The starting design was a nanobody that had no well-defined position on its target, the F subunit of a vacuolar H+-transporting two-sector ATPase from Methanomicrobiales. All complexes described here were modelled, and all binding outcomes were predicted from them, not measured. Residues are numbered sequentially along each chain, not by an antibody scheme, and substitutions always refer to the binder.

Target: MKVVLLGPQRMVMGFLLGGIHEGYVCEDTEESKKRLEECLVEPDIGIILISQSVADLIPDRVYAARTSPRMIPVVSVIPDEMRRPDTCGV

Starting binder: QVQLVESGGGLVQAGDSLRLSCAASGLTSKIYNMGWFRQAPGREREFVASILLFDGSTYGTDSVKGRFAISRDNAKNTMYLQMNSLKPEDTAVYYCAASEGVTRGDRFNYWGQGTQVTVSS

In silico complex, binder last:
Amino acid sequence: MKVVLLGPQRMVMGFLLGGIHEGYVCEDTEESKKRLEECLVEPDIGIILISQSVADLIPDRVYAARTSPRMIPVVSVIPDEMRRPDTCGV
Amino acid sequence: QVQLVESGGGLVQAGDSLRLSCAASGLTSKIYNMGWFRQAPGREREFVASILLFDGSTYGTDSVKGRFAISRDNAKNTMYLQMNSLKPEDTAVYYCAASEGVTRGDRFNYWGQGTQVTVSS
Repeated sequence: MKVVLLGPQRMVMGFLLGGIHEGYVCEDTEESKKRLEECLVEPDIGIILISQSVADLIPDRVYAARTSPRMIPVVSVIPDEMRRPDTCGV
Repeated sequence: QVQLVESGGGLVQAGDSLRLSCAASGLTSKIYNMGWFRQAPGREREFVASILLFDGSTYGTDSVKGRFAISRDNAKNTMYLQMNSLKPEDTAVYYCAASEGVTRGDRFNYWGQGTQVTVSS
């Protein structure tokens, strides 16, 4: 199953280098709605990661997708900046 | 409207070279990836090579590495596939494709009509 990211350009480009299978740059409401809906019906997509900035453009669609009785795909909202993965009490 | 038109296909002998061209029009700032696919009769369409429009980085499938090269002329909105040392198993319809996604996979949104490449022994 594939992981797809919906987010701003810089985030998408950085995630592709980090091993995400594919990403879609979404910078307005219509792009964001279109791409989310297309990803939700793709049978090989198991995880949809959505940047907070994209989710803020389409909160009703993200809520509907996250509360769907379907088990797949999993839709997760992530911050536009990645937290450092190694935070040792600092 | 995105339009992709392939050219340069034909009948050649094994060992020959061909250069395919893909003339693109209507590209928007939302097209991030372009590539070549091919489909032989009775087989599934397969990825050949792609180029990211942002930085020009390229990726190609193992079966064509060292023989095929993808390139792009940004001024003409034209993508090329240089095919060297052609083999009969390279016989296929070659498709130009474009994607609104950033991907190294096979998820492309726009497709050309295809150009036939036939390699005889």

Carrying Ser99Gly and Gly101Arg in CDR3, the first candidate was predicted to attach more firmly, and it became the best design so far. The binder now had a defined pose. Arg101 formed salt bridges with the target's Glu22 and Glu42 and both packed against and hydrogen-bonded to Tyr24, despite the like charge of nearby Lys2. Gly99 made no lasting contact. Arginine plausibly suited this acidic, aromatic patch, although neither substitution was tested separately.

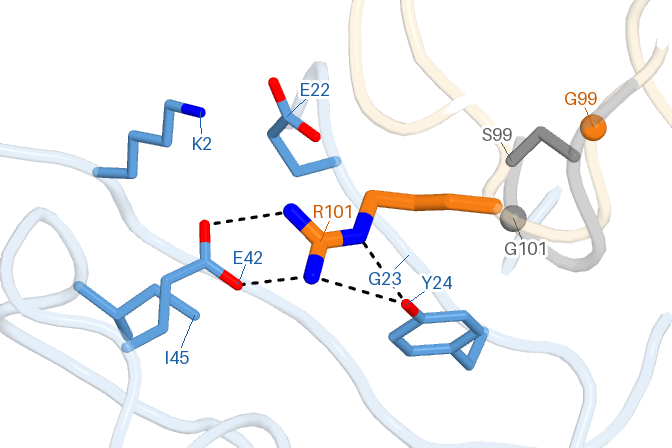
Gly101Arg and Ser99Gly near target Lys2, Glu22, Tyr24 and Glu42, with old side chains gray, new ones orange and target residues blue. These views use one predicted model apiece and draw its polar contacts as dashes; the text goes by what most predictions agree on, which may be fewer bonds.

Adding Asp55Leu in CDR2 was expected to make binding far weaker. Asp55 had made no consistent contact, yet with leucine the binder lost its defined pose. The contacts offered no explanation, and the substitution was set aside.

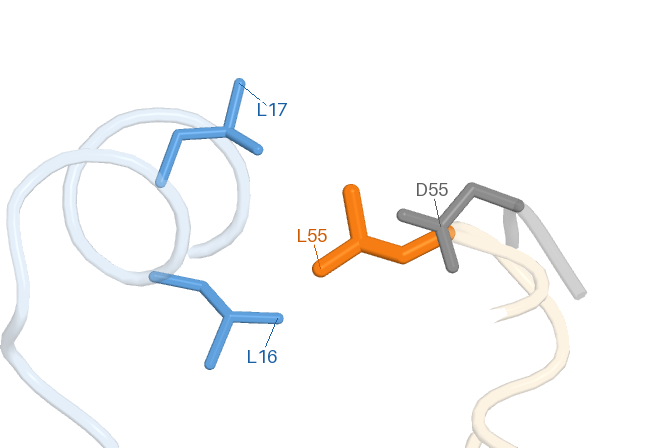
Asp55Leu, overlaid on the earlier pose, near target Leu16 and Leu17.

Tyr32Thr in CDR1 and Asp106Ser in CDR3 made the modelled binder stick much less tightly and were discarded. Tyr32 had rested against the target's Val25, and Asp106 had formed a salt bridge with its Lys2. Losing the ring, the charge or both may explain why no reliable pose remained.

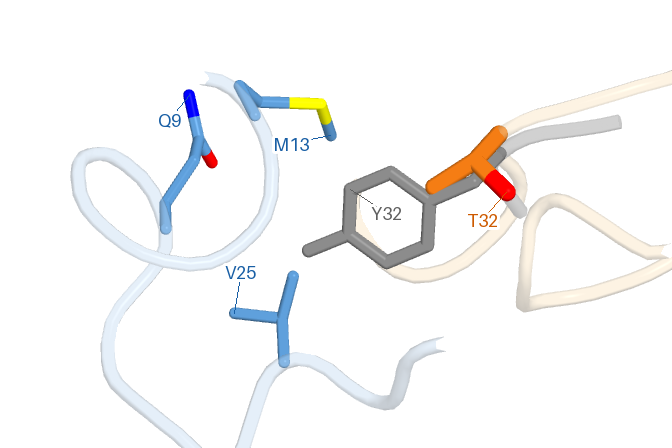
Tyr32Thr, overlaid on the earlier pose, near target Gln9, Met13 and Val25.

The candidate pairing Phe54Arg with Asp55Leu was predicted to bind less tightly than the best design so far and was dropped. Phe54 had lain against the target's Met13, whereas the new binder found no settled position. The setback was nevertheless smaller than with Asp55Leu alone.

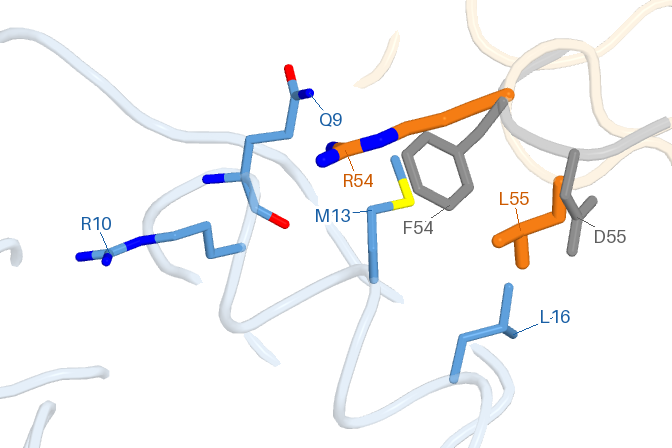
Phe54Arg and Asp55Leu, overlaid on the earlier pose, near target Gln9, Arg10, Met13 and Leu16.

Applied together, Phe54Arg, Asp55Leu and Phe108Met favored binding in the model, and all three were kept. Arg54 preserved phenylalanine's packing on the target's Met13 and added a hydrogen bond to Gln9, while Leu55 also reached Met13. In CDR3, Thr103 traded its hydrogen bond to the target's Glu22 for packing, and Arg101 packed there too. Only Phe108Met distinguished this candidate from the preceding one, so it made the difference in this setting. Neither residue at 108 held a contact with the target, suggesting an indirect effect, perhaps on loop shape.

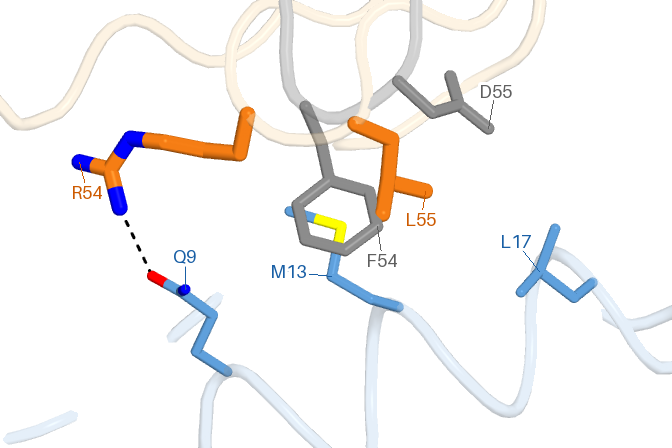
Phe54Arg and Asp55Leu near target Gln9, Met13 and Leu17.

With Thr103Ser, the binder was predicted to attach more firmly, and the substitution was carried forward. Threonine had pressed against the target's Glu22, whereas serine only grazed Leu16, His21 and Glu22. Shedding a methyl group may have eased the fit of CDR3.

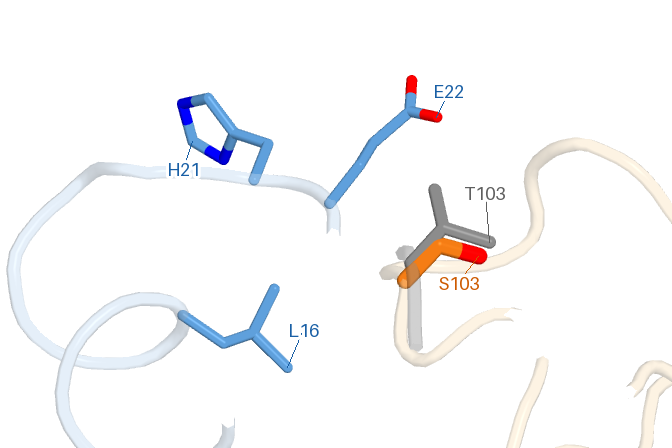
Thr103Ser near target Leu16, His21 and Glu22.

Adding Leu52Pro and Ser103Leu was expected to weaken binding greatly, and neither was retained. Leu52 had packed against the target's Leu16, and Ser103 had lain lightly on the surface, but no dependable pose survived their replacement. Proline could have distorted CDR2, or leucine could have crowded position 103.

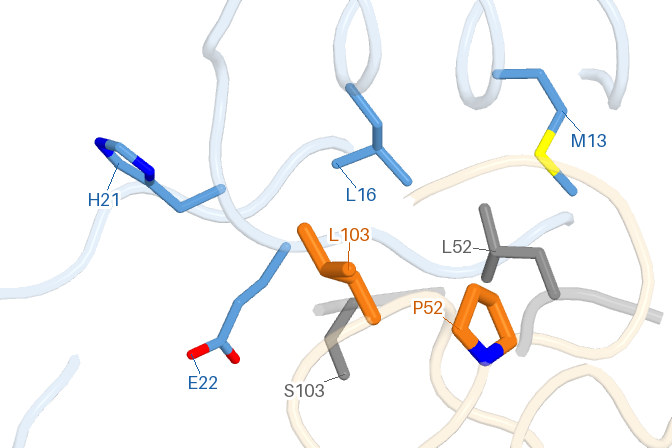
Leu52Pro and Ser103Leu near target Met13, Leu16, His21 and Glu22.

Put simply, Leu53Trp in CDR2 made the binder stick less tightly in the prediction, so leucine stayed. Neither side chain engaged the target, but neighboring Arg54 lost its packing on the target's Met13. The bulky indole may have disturbed the loop.

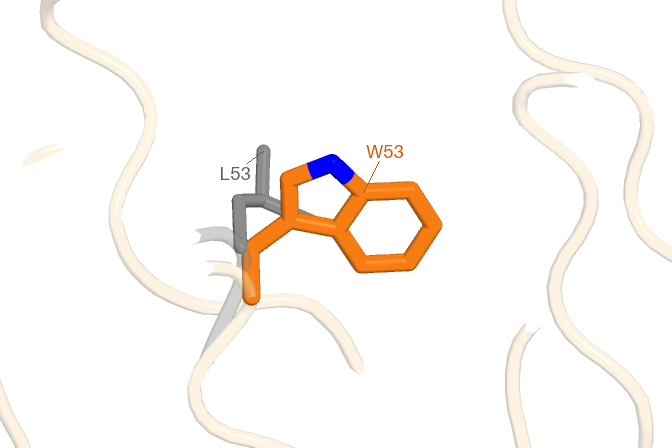
Leu53Trp, with no target residue close enough to be drawn.

The candidate with Met34Glu in CDR1 and Leu52Asn in CDR2 was predicted to bind more tightly, and it became the best design so far. Position 34 made no persistent contact before or after. Where Leu52 had packed on the target's Leu16, Asn52 merely brushed Met13 and Leu16, and the binder's Val102 lost its packing on Met13. These thinner contacts did not explain the gain, which could not be assigned to either substitution.

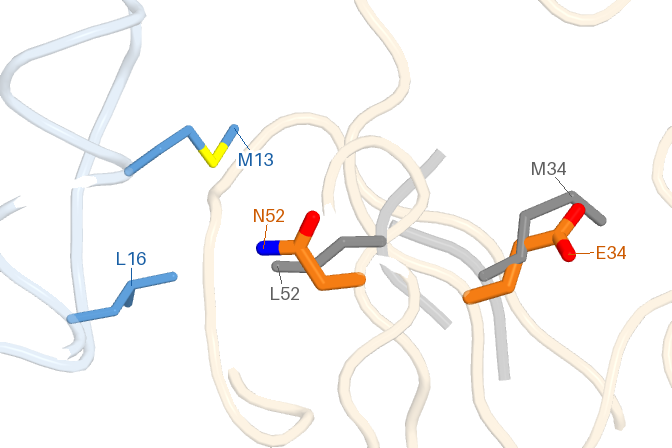
Leu52Asn and Met34Glu, with target Met13 and Leu16.

Applied to that design, Ser103Gly disfavored binding in the model and was rejected. Glycine skimmed the target's His21 and Glu22 just as serine had, and the binder's Leu55 and Val102 even gained packing on Leu17 and Met13, respectively. The cause was therefore not evident in the contacts, though glycine may have left the loop too flexible.

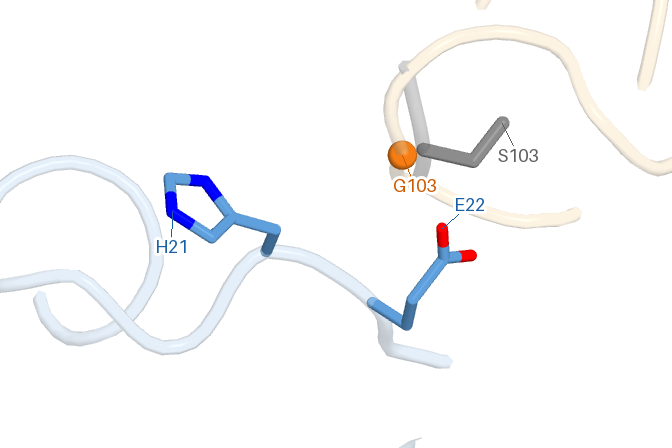
Ser103Gly near target His21 and Glu22.

Carrying Asn52Leu and Arg107Ile, the binder was predicted to attach far less firmly, and both were abandoned. Asn52 had made only glancing contact, but Arg107 in CDR3 had lain against the target's Glu42 and formed a salt bridge with it. The pose became undefined. Since earlier designs had held a pose with Leu52, the lost arginine was the likelier, though unproven, cause.

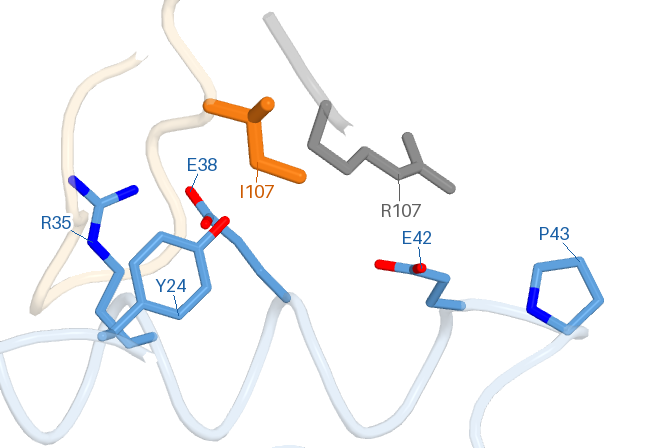
Arg107Ile, overlaid on the earlier pose, near target Tyr24, Arg35, Glu38, Glu42 and Pro43.

Adding Asp106Tyr was expected to make binding much weaker, so aspartate remained. Asp106 had paired with the target's Lys2 while lying against the like-charged Glu22. Tyrosine left the binder without a clear pose, suggesting that the salt bridge outweighed that repulsion, or that the ring did not fit.

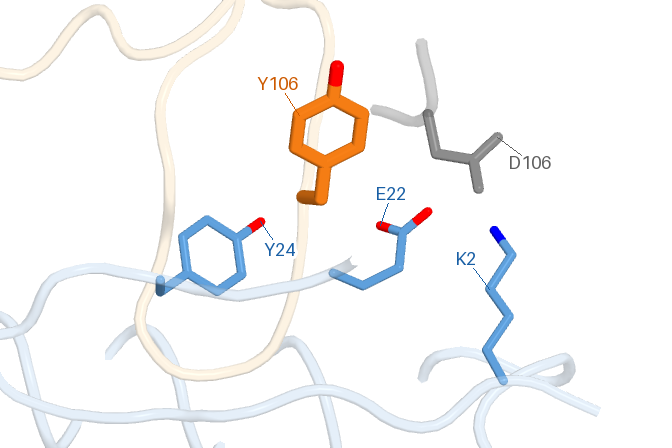
Asp106Tyr, overlaid on the earlier pose, near target Lys2, Glu22 and Tyr24.

Asn33Thr in CDR1 made the modelled binder stick more tightly and was adopted. Neither residue had a sustained contact with the target, but the binder's Val102 regained its packing on Met13. Threonine may have helped to position CDR3, although that packing was an incomplete explanation, having also appeared with Ser103Gly.

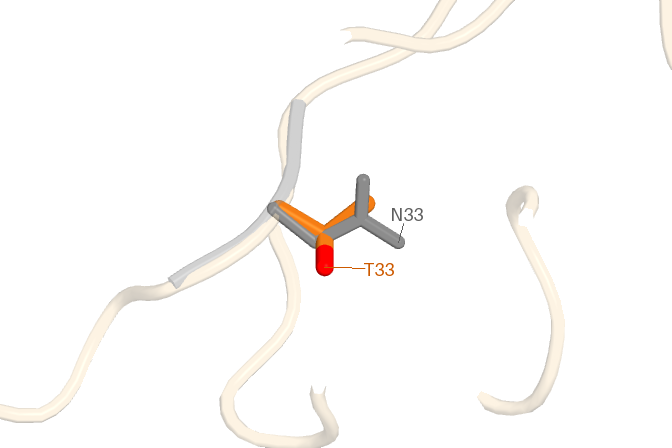
Asn33Thr, with no target residue close enough to be drawn.

Taken alone, Leu55Gln was predicted to bind less tightly than the best design so far and was not kept. Glutamine packed on the target's Met13, as leucine had, and added a hydrogen bond to its backbone, while the binder's Asp106 lost its packing on Glu22. The new bond perhaps failed to repay the cost of drawing a polar amide out of water.

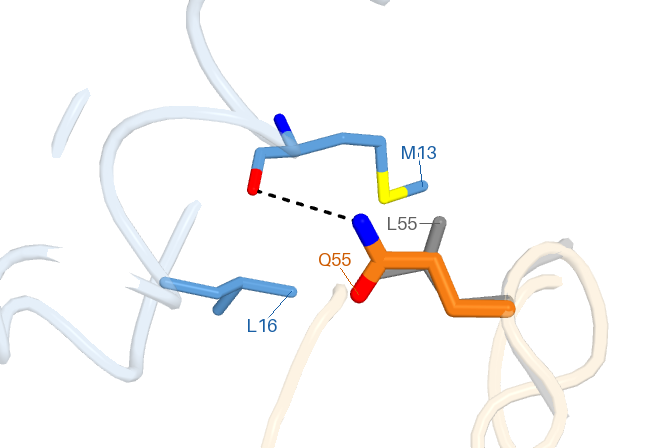
Leu55Gln near target Met13 and Leu16.

Applied to the best design so far, Leu55Arg strongly disfavored binding in the model and was set aside. Arginine gave up leucine's contact with the target's Met13 for a salt bridge with Asp28, and the pose shifted. The binder's Arg54 no longer packed on Gln9, nor Asp106 on Glu22. The new ion pair apparently came at the expense of the wider fit.

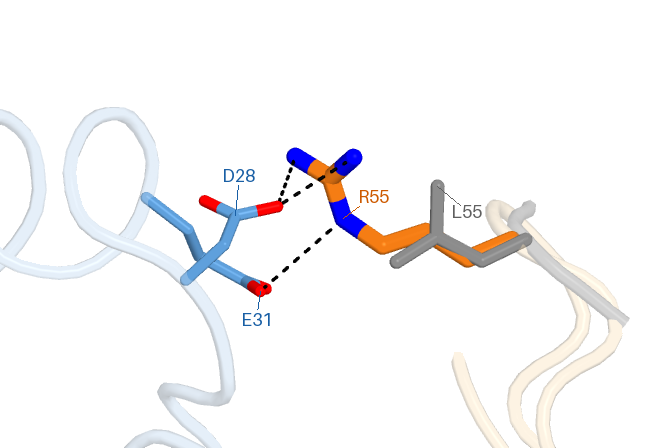
Leu55Arg near target Asp28 and Glu31, with the old binder overlaid on the new pose.

Carrying Glu100Ala, Asp106Arg and Arg107Leu in CDR3, the binder was predicted to attach far less firmly, and none was retained. The original residues had formed salt bridges with the target's Arg35, Lys2 and Glu42, respectively. The candidate removed those partners, put a positive charge at the position that had faced Lys2, and had no credible pose. The individual costs could not be separated.

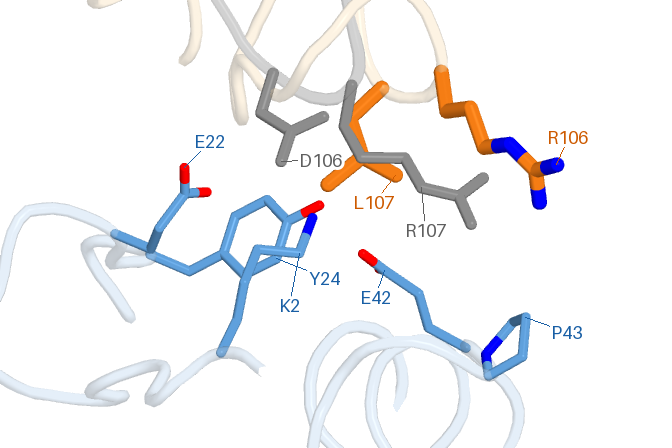
Asp106Arg and Arg107Leu, overlaid on the earlier pose, near target Lys2, Glu22, Tyr24, Glu42 and Pro43.

The best design overall combined Asn33Thr, Met34Glu, Leu52Asn, Phe54Arg, Asp55Leu, Ser99Gly, Gly101Arg, Thr103Ser and Phe108Met. It was predicted to bind far better than the starting nanobody, through a confidently modelled interface.

Final binder: QVQLVESGGGLVQAGDSLRLSCAASGLTSKIYTEGWFRQAPGREREFVASINLRLGSTYGTDSVKGRFAISRDNAKNTMYLQMNSLKPEDTAVYYCAAGERVSRGDRMNYWGQGTQVTVSS

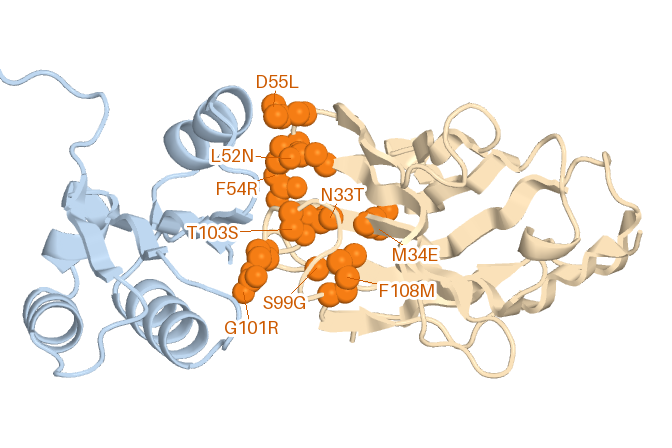
The whole final complex, with the target pale blue, the binder pale orange and side chains that differ from the start as orange spheres.

The predictions favored a binder that matched this target's mixed charges, chiefly through CDR3. Arg101 faced the target's Glu22, Glu42 and Tyr24, Arg107 also met Glu42, and acidic side chains at 100 and 106 answered Arg35 and Lys2. Arg104 hydrogen-bonded to the target's His21, and Lys30 in CDR1 paired with its Glu31, although neither position was varied.

The predictions also favored covering the helical patch around the target's Met13 with the binder's Tyr32, Arg54, Leu55 and Val102. Tyr32 extended to Val25, Arg54 to Gln9, and Val102 to Val12 and Leu16, with a backbone hydrogen bond to Gly23. Leucine was preferred to glutamine or arginine at 55, but was accepted only alongside Arg54 and Met108. Position 103 did best with small, polar serine, and away from the interface threonine was preferred at 33. The changes to avoid, by these predictions, were removing the charges at 106 and 107, adding bulk at 53, and accepting a new polar contact at the cost of the surrounding fit.